The target was a DUF1330 domain-containing protein from Alphaproteobacteria.

Target sequence: MTAHVIVIAKPDPGKAAGAKKYAESVQPLLKAAGVAPKLKGPIVETLAGKSSPATALVLEFPDHAAAKAFFEQEAYQDLIPLRDDSFLHMEIHILGPSA

Starting minibinder sequence: SLLDERELRESGREIERRFGSERNARIAAELALERGLSEEEAVIFALVTFGVDPDDREGERLFRRFVRAFFRVKR

In silico complex, binder last:
Amino acid sequence: MTAHVIVIAKPDPGKAAGAKKYAESVQPLLKAAGVAPKLKGPIVETLAGKSSPATALVLEFPDHAAAKAFFEQEAYQDLIPLRDDSFLHMEIHILGPSA
Amino acid sequence: SLLDERELRESGREIERRFGSERNARIAAELALERGLSEEEAVIFALVTFGVDPDDREGERLFRRFVRAFFRVKR
């Protein structure tokens, strides 16, 4: 059963170059995994919460194990310090199957 | 200038059409200006915030037009 990952990412304005480098470094990993964003764009309106300015992203993986493996691979793990330095907020969640 | 104001409006309308939120683009540019970012840094911040594909040269050019005009109008 396919698995979906939702990402909410709020870049730090003072670290824009780092956020760009992170995005550019993750893109080839997603491509190698055969994953393209199912949805990607800015959060245009927040009805509850504190998200803007931020990007929302939905990724589709073959299954839960593939999603976990992507984020556990050494190449991604090596980017975590850059990620944590460059974003004020980063949520990455593997979603359960729809009802 | 009047030219800068026109450019800001025109690029803002195009951002609204293509990406759905001129308002968020203005917020991103305003935050960049308040933080003392260079024009180039502000463009990068806006592009990242909107998730613009690194290969989308038209999108990059559009945000550059917007940020440049915004900085000239607001500075």

All structures and binding effects described here were predicted by computation, not measured.

The first mutant carried Leu31→Val in binder helix 2, where the leucine rested against target Pro13. When assessed, it was predicted to perform like the starting sequence, which remained the working design. Valine still reached Pro13, suggesting that a smaller hydrophobic side chain sufficed for this contact.

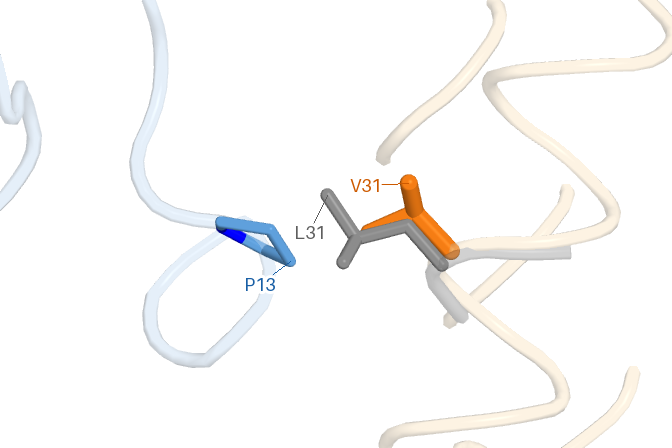
Leu31→Val beside target Pro13, with the old side chain in gray, the new one in orange and the target in blue. These views use one predicted model apiece and draw its polar contacts as dashes; the text goes by what most predictions agree on, which may be fewer bonds.

Asn24→Glu replaced a helix 2 residue that hydrogen-bonded to the backbone of target Ile43 and lay against target Val44. The takeaway was that predicted binding held about steady, and the edit was not kept. Glutamate only grazed those residues, so the asparagine's contacts seemed to contribute little at this stage.

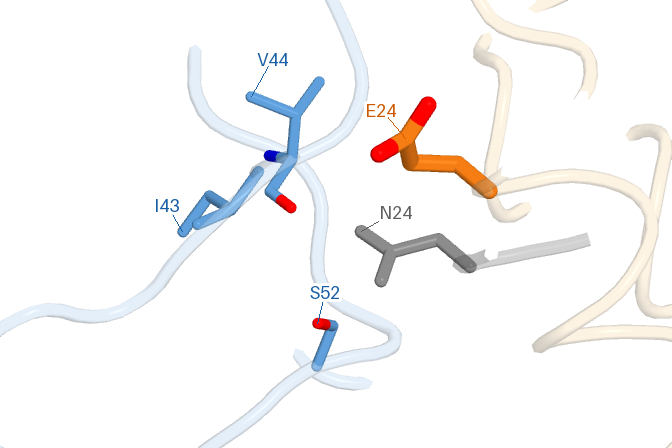
Asn24→Glu with target Ile43, Val44 and Ser52.

Phe45→Tyr added a hydroxyl to a helix 3 ring that sat against target Pro11 and Pro13. Judged against the working design, the edit conferred improved predicted binding and was carried forward. Tyrosine retained the proline contacts and also met target Asp12, while binder Gly51 gained a backbone hydrogen bond to target Thr55. A ring with a polar tip probably suited this mix of prolines and polar groups.

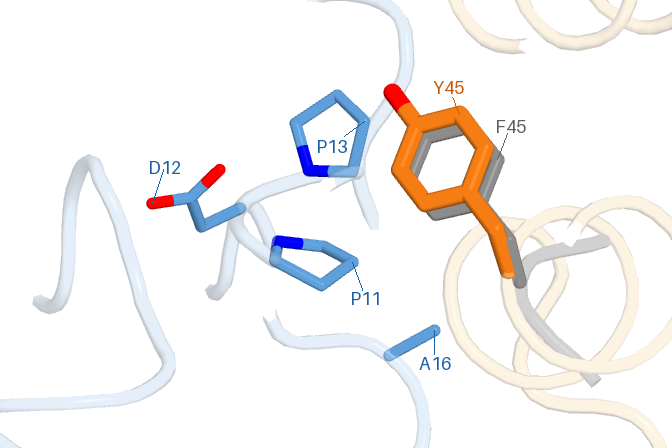
Phe45→Tyr with target Pro11, Asp12, Pro13 and Ala16.

Tyr45→Gln/Phe50→Tyr altered two helix 3 rings, the first lying along target Pro11, Asp12 and Pro13 and the second against target Pro42. Introducing the pair produced a large decline in predicted binding. The mutant could not be placed reliably on the target and was discarded. Loss of the ring at position 45 was a plausible cause, although the edits were not tested separately.

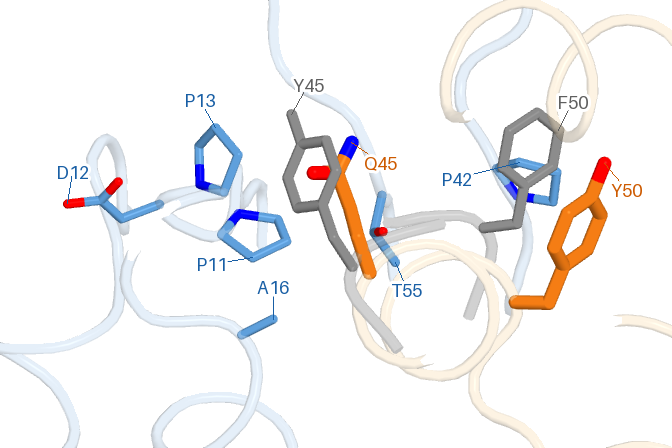
Tyr45→Gln/Phe50→Tyr with target Pro11, Asp12, Pro13 and Pro42.

Leu37→Phe enlarged a binder loop residue in contact with target Pro13. For predicted binding, the edit was detrimental, and leucine was retained. The modelled arrangement was too uncertain to assign new contacts, but a rigid ring may have fitted less easily beside the target loop.

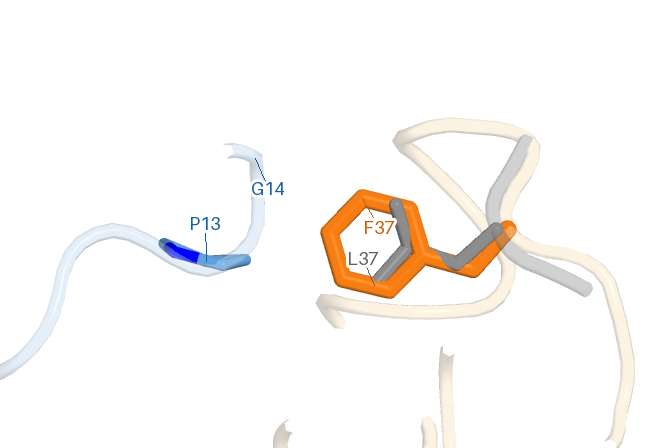
Leu37→Phe, superimposed on the working design's pose, with target Pro13 and Gly14.

Ser21→Tyr changed a binder loop residue that touched target Val44. The computed verdict was that the edit was inconsequential, and serine stayed. Tyrosine lay against target Pro42 instead, and binder Asn24 and Thr49 gained contact with target Val44 and Ala54, respectively. Losses may have offset these gains: binder Ile27 left target Pro53, and the hydrogen bonds from binder Asn24 to target Ile43 and from binder Val48 to target Thr55 disappeared.

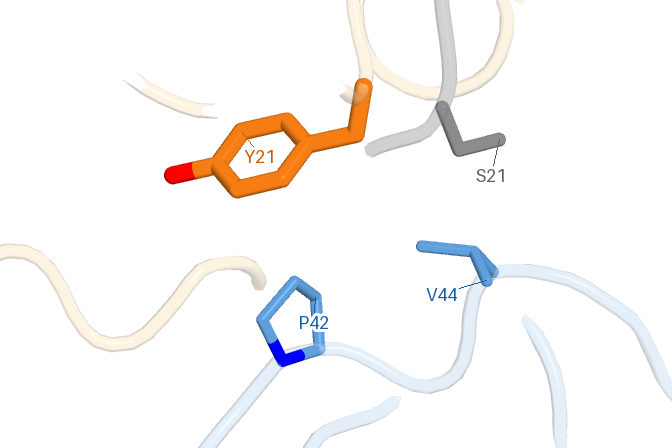
Ser21→Tyr with target Pro42 and Val44.

Val48→Ala/Thr49→Tyr changed neighbours in helix 3. The valine had contacted target Pro11, Ala19 and Lys20, the threonine had contacted target Pro53, and both had made backbone hydrogen bonds to target Thr55. On assessment, the mutant was predicted to outperform the working design by a wide margin, and both edits were adopted.

Ala48 kept only the contact with target Pro11, and Tyr49 settled against target Ala54. Elsewhere, binder Tyr45 gained a hydrogen bond to the backbone of target Pro11, and binder Ser21 and Asn24 met target Pro42. Binder Ser21, Ile27 and Gly51 lost their respective contacts with target Val44, Pro53 and Thr55. Redistributing bulk along the helix may have let the binder seat more favorably, but neither edit could be credited alone.

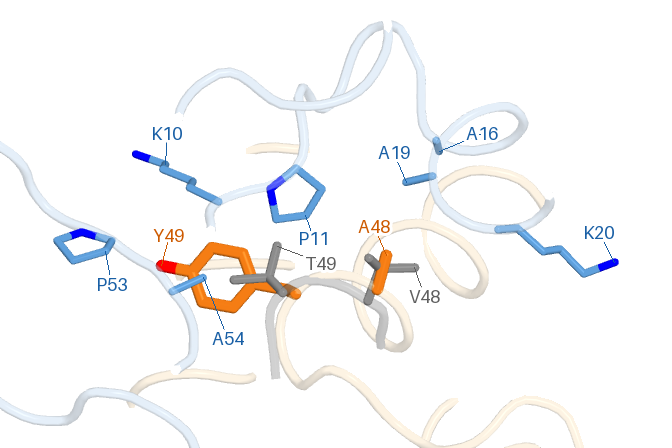
Val48→Ala/Thr49→Tyr with target Pro11, Ala19, Lys20, Pro53 and Ala54.

Tyr45→Val/Ala48→Trp changed two helix 3 residues that touched target Pro11. The tyrosine also hydrogen-bonded to that proline's backbone and contacted target Asp12, Pro13 and Ala16. The upshot was that predicted binding deteriorated sharply, and neither edit was kept. No dependable complex emerged. Removal of the tyrosine ring, crowding by tryptophan, or both could have been responsible.

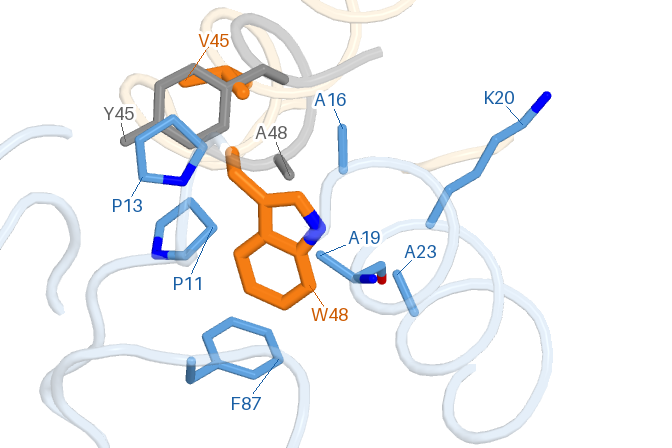
Tyr45→Val/Ala48→Trp with target Pro11, Pro13, Ala16, Ala19 and Lys20.

Asp53→Thr replaced a binder loop residue that formed a salt bridge with target Lys40. Relative to the working design, it conferred greatly diminished predicted binding and was dropped. Threonine made only glancing contact with target Gln27 and Lys40. Its neutral hydroxyl was probably a poor substitute for a carboxylate facing the positively charged lysine.

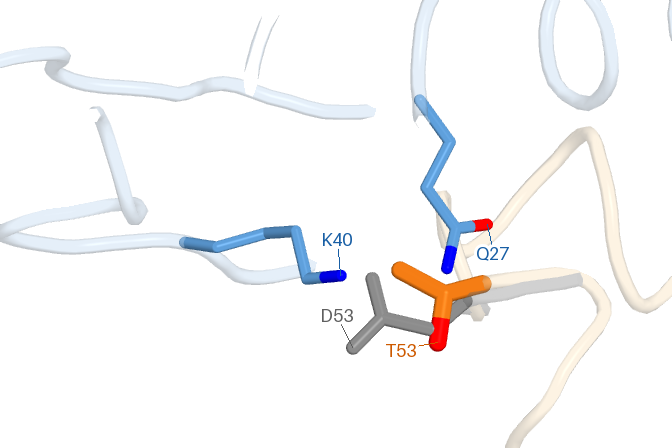
Asp53→Thr with target Gln27 and Lys40.

Tyr49→Lys exchanged the helix 3 ring lying against target Ala54 for a flexible, charged side chain. Introducing it brought a steep decline in predicted binding, so tyrosine stayed. The mutant's position on the target was uncertain. Lysine lacked the ring's broad packing surface and may also have brought positive charge too near target Lys10.

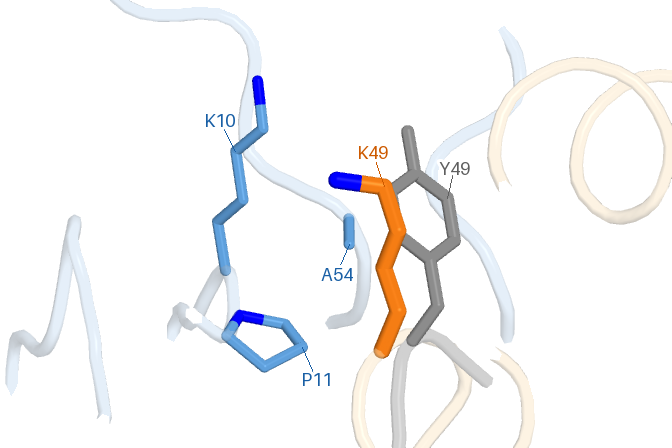
Tyr49→Lys, superimposed on the working design's pose, with target Lys10, Pro11 and Ala54.

Tyr49→Arg/Pro54→Glu replaced the same ring at target Ala54, together with a binder loop proline that rested on Ala23, Glu24 and Gln27 of a target helix. For predicted binding, the combination was strongly detrimental and was set aside. No trustworthy contacts could be read from the model. Both edits put a charge in place of a packing ring, and either might have disrupted the fit.

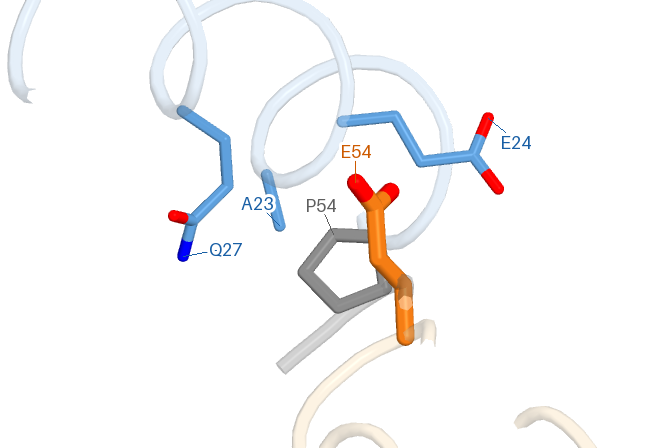
The Pro54→Glu edit of this pair, with target Ala23, Glu24 and Gln27.

Arg35→Leu changed a helix 2 residue that formed a salt bridge with target Asp12 and leaned on target Pro13. The computed verdict on this mutant was highly detrimental, and arginine was retained. The binder had no well-defined placement. Leucine could offer hydrophobic surface to the proline but no charge to the aspartate, making loss of the salt bridge a likely cause.

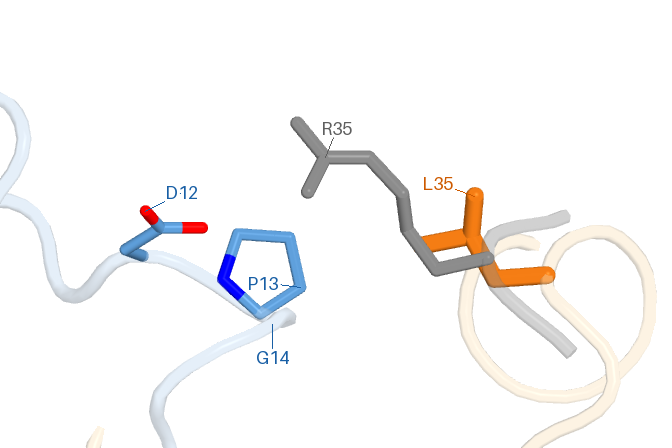
Arg35→Leu with target Asp12, Pro13 and Gly14.

Arg35→Lys/Glu41→Lys shortened the basic residue facing target Asp12 and Pro13 and reversed the charge of a helix 3 residue that only brushed target Ala16. When assessed, the mutant was predicted to underperform the working design severely, and it was rejected. Its binding geometry was unresolved. Lysine may have lacked arginine's reach and hydrogen-bonding geometry, or the reversal at position 41 may have been unfavorable in itself.

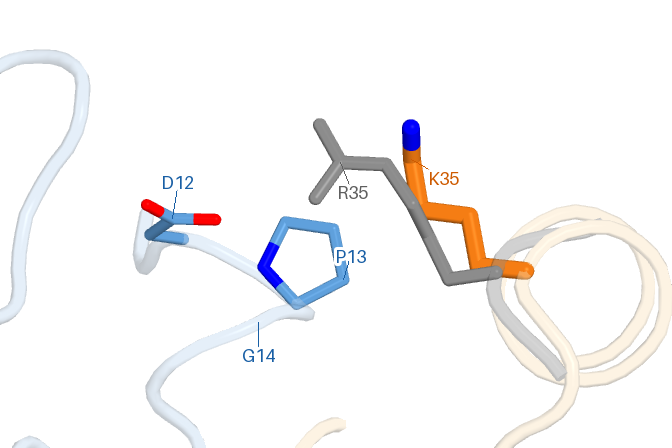
The Arg35→Lys edit, superimposed on the working design's pose, with target Asp12, Pro13 and Gly14.

Phe50→Val shrank the helix 3 side chain that lay against target Pro42. The takeaway was a large deterioration in predicted binding, and phenylalanine stayed. Valine scarcely reached target Gly41, Pro42 and Thr55. Binder Asn24 gained contact with target Val44, and binder Tyr49 gained a backbone hydrogen bond to target Thr55, but these apparently could not make up for the lost packing between ring and proline.

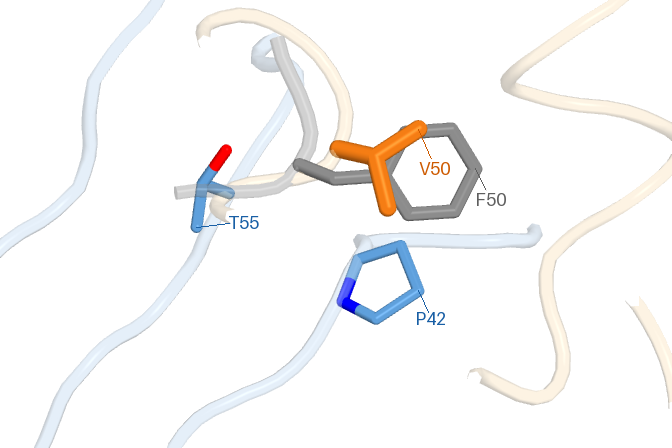
Phe50→Val with target Pro42 and Thr55.

Pro54→Glu was next made alone, at the loop position touching target Ala23, Glu24 and Gln27. Judged against the working design, it conferred much weaker predicted binding and was not adopted. The new glutamate sat close to the like charge of target Glu24, while binder Ser21 shifted from target Pro42 to Val44. Repulsion probably compounded the loss of proline's packing and rigidity. This edit could therefore have sufficed to impair the earlier double mutant that contained it.

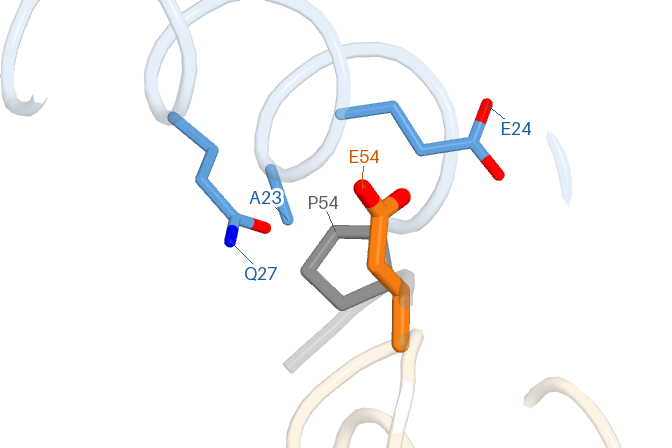
Pro54→Glu with target Ala23, Glu24 and Gln27.

Tyr45→Ile put a branched aliphatic side chain in place of the helix 3 ring that spanned target Pro11, Asp12, Pro13 and Ala16 and hydrogen-bonded to the Pro11 backbone. Its introduction gave a sharp decline in predicted binding, leaving the working design unchanged. No reliable bound arrangement was found. Hydrophobicity alone seemed insufficient here, as isoleucine supplied neither a flat ring nor a hydroxyl.

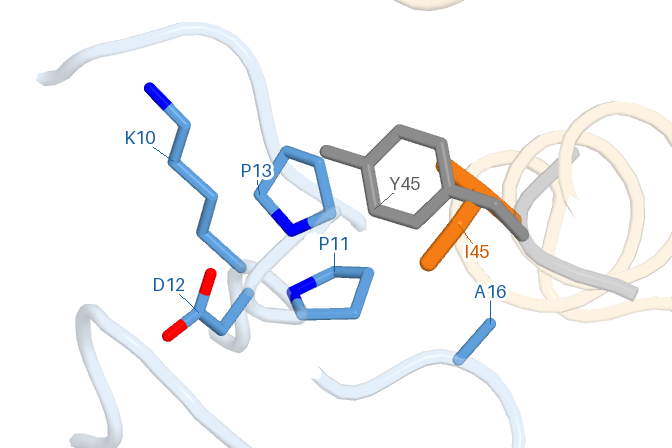
Tyr45→Ile with target Lys10, Pro11, Asp12, Pro13 and Ala16.

Tyr45→Phe restored the starting residue, keeping the ring on the same target patch but omitting the hydroxyl beside the backbone of target Pro11. For predicted binding, the reversion was strongly detrimental, and tyrosine was kept. Phenylalanine still contacted target Pro11, Asp12 and Pro13 but lost the hydrogen bond and the Ala16 contact. The comparison pointed to a substantial contribution from the hydroxyl, consistent with the earlier gain on adding it.

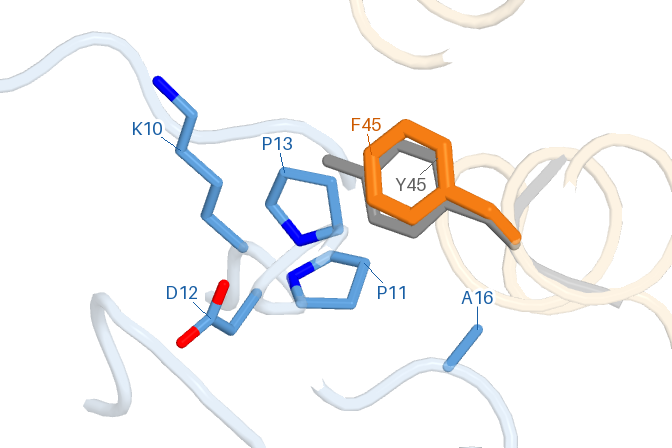
Tyr45→Phe with target Lys10, Pro11, Asp12, Pro13 and Ala16.

Leu31→Glu replaced a helix 2 leucine that by then only skimmed target Lys10 and Pro13. The computed verdict was beneficial, and the mutant became the working design. Glutamate formed a salt bridge with target Lys10. Binder Tyr45 also hydrogen-bonded to that lysine, giving up its bond to the backbone of target Pro11 and its contact with target Ala16. The gain probably came from exchanging a marginal hydrophobic contact for a complementary charge pair, which valine could not have offered.

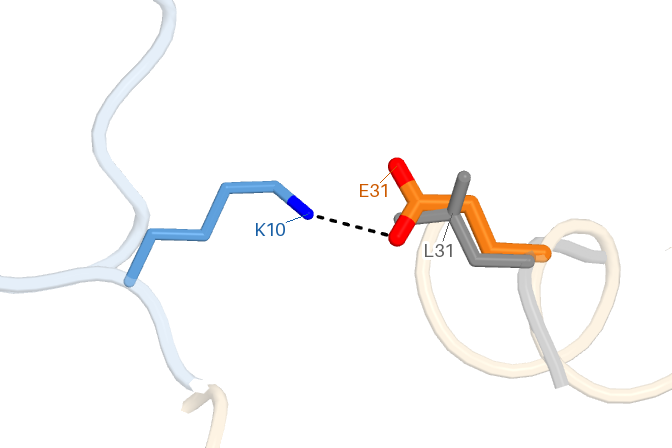
Leu31→Glu with target Lys10.

This mutant was the best design overall. It carried Leu31→Glu/Phe45→Tyr/Val48→Ala/Thr49→Tyr, had a confidently modelled interface and was predicted to bind far better than the starting minibinder.

Final sequence: SLLDERELRESGREIERRFGSERNARIAAEEALERGLSEEEAVIYALAYFGVDPDDREGERLFRRFVRAFFRVKR

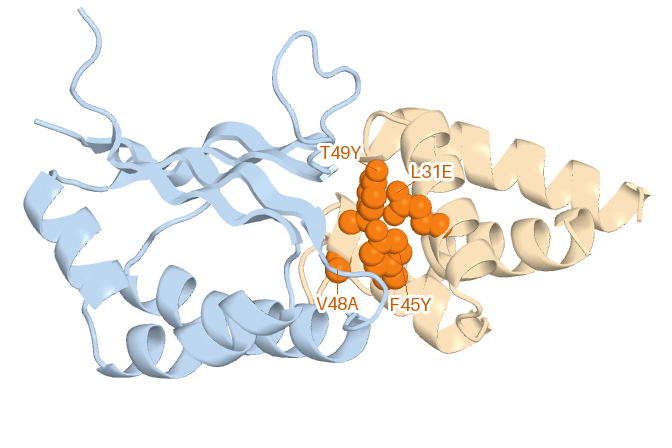
The whole final complex, with the target in pale blue, the binder in pale orange and side chains that differ from the start as orange spheres.

Taken together, the predictions favored a binder that laid aromatic side chains from helix 3 against the target's proline-rich surface. They preferred tyrosine at position 45, with its ring along target Pro11 to Pro13 and its hydroxyl available for hydrogen bonding, and phenylalanine at position 50 against target Pro42. A small Ala48 beside an aromatic Tyr49 was favored as a pair, facing target Pro11 and Ala54. In the binder loops, Leu37 on target Pro13 and Pro54 on the target helix were preferred to the replacements tried.

Around this packing, the predictions favored complementary charges: binder Glu31 opposite target Lys10, binder Arg35 opposite target Asp12 and binder Asp53 opposite target Lys40. The final model also placed binder Ile44 against target Ala16 and Lys20, hydrogen-bonded the backbone of binder Gly51 to target Lys40, and paired binder Asp55 with target Gln27 and Lys31, although these positions were never edited. Binder positions 21 and 24 each tolerated the one substitution tested.

The predictions argued against removing the ring or hydroxyl at position 45, shrinking position 50, or placing lysine at position 49 or phenylalanine at position 37. They also disfavored neutralizing positions 35 or 53 and setting an acidic side chain at position 54, beside target Glu24.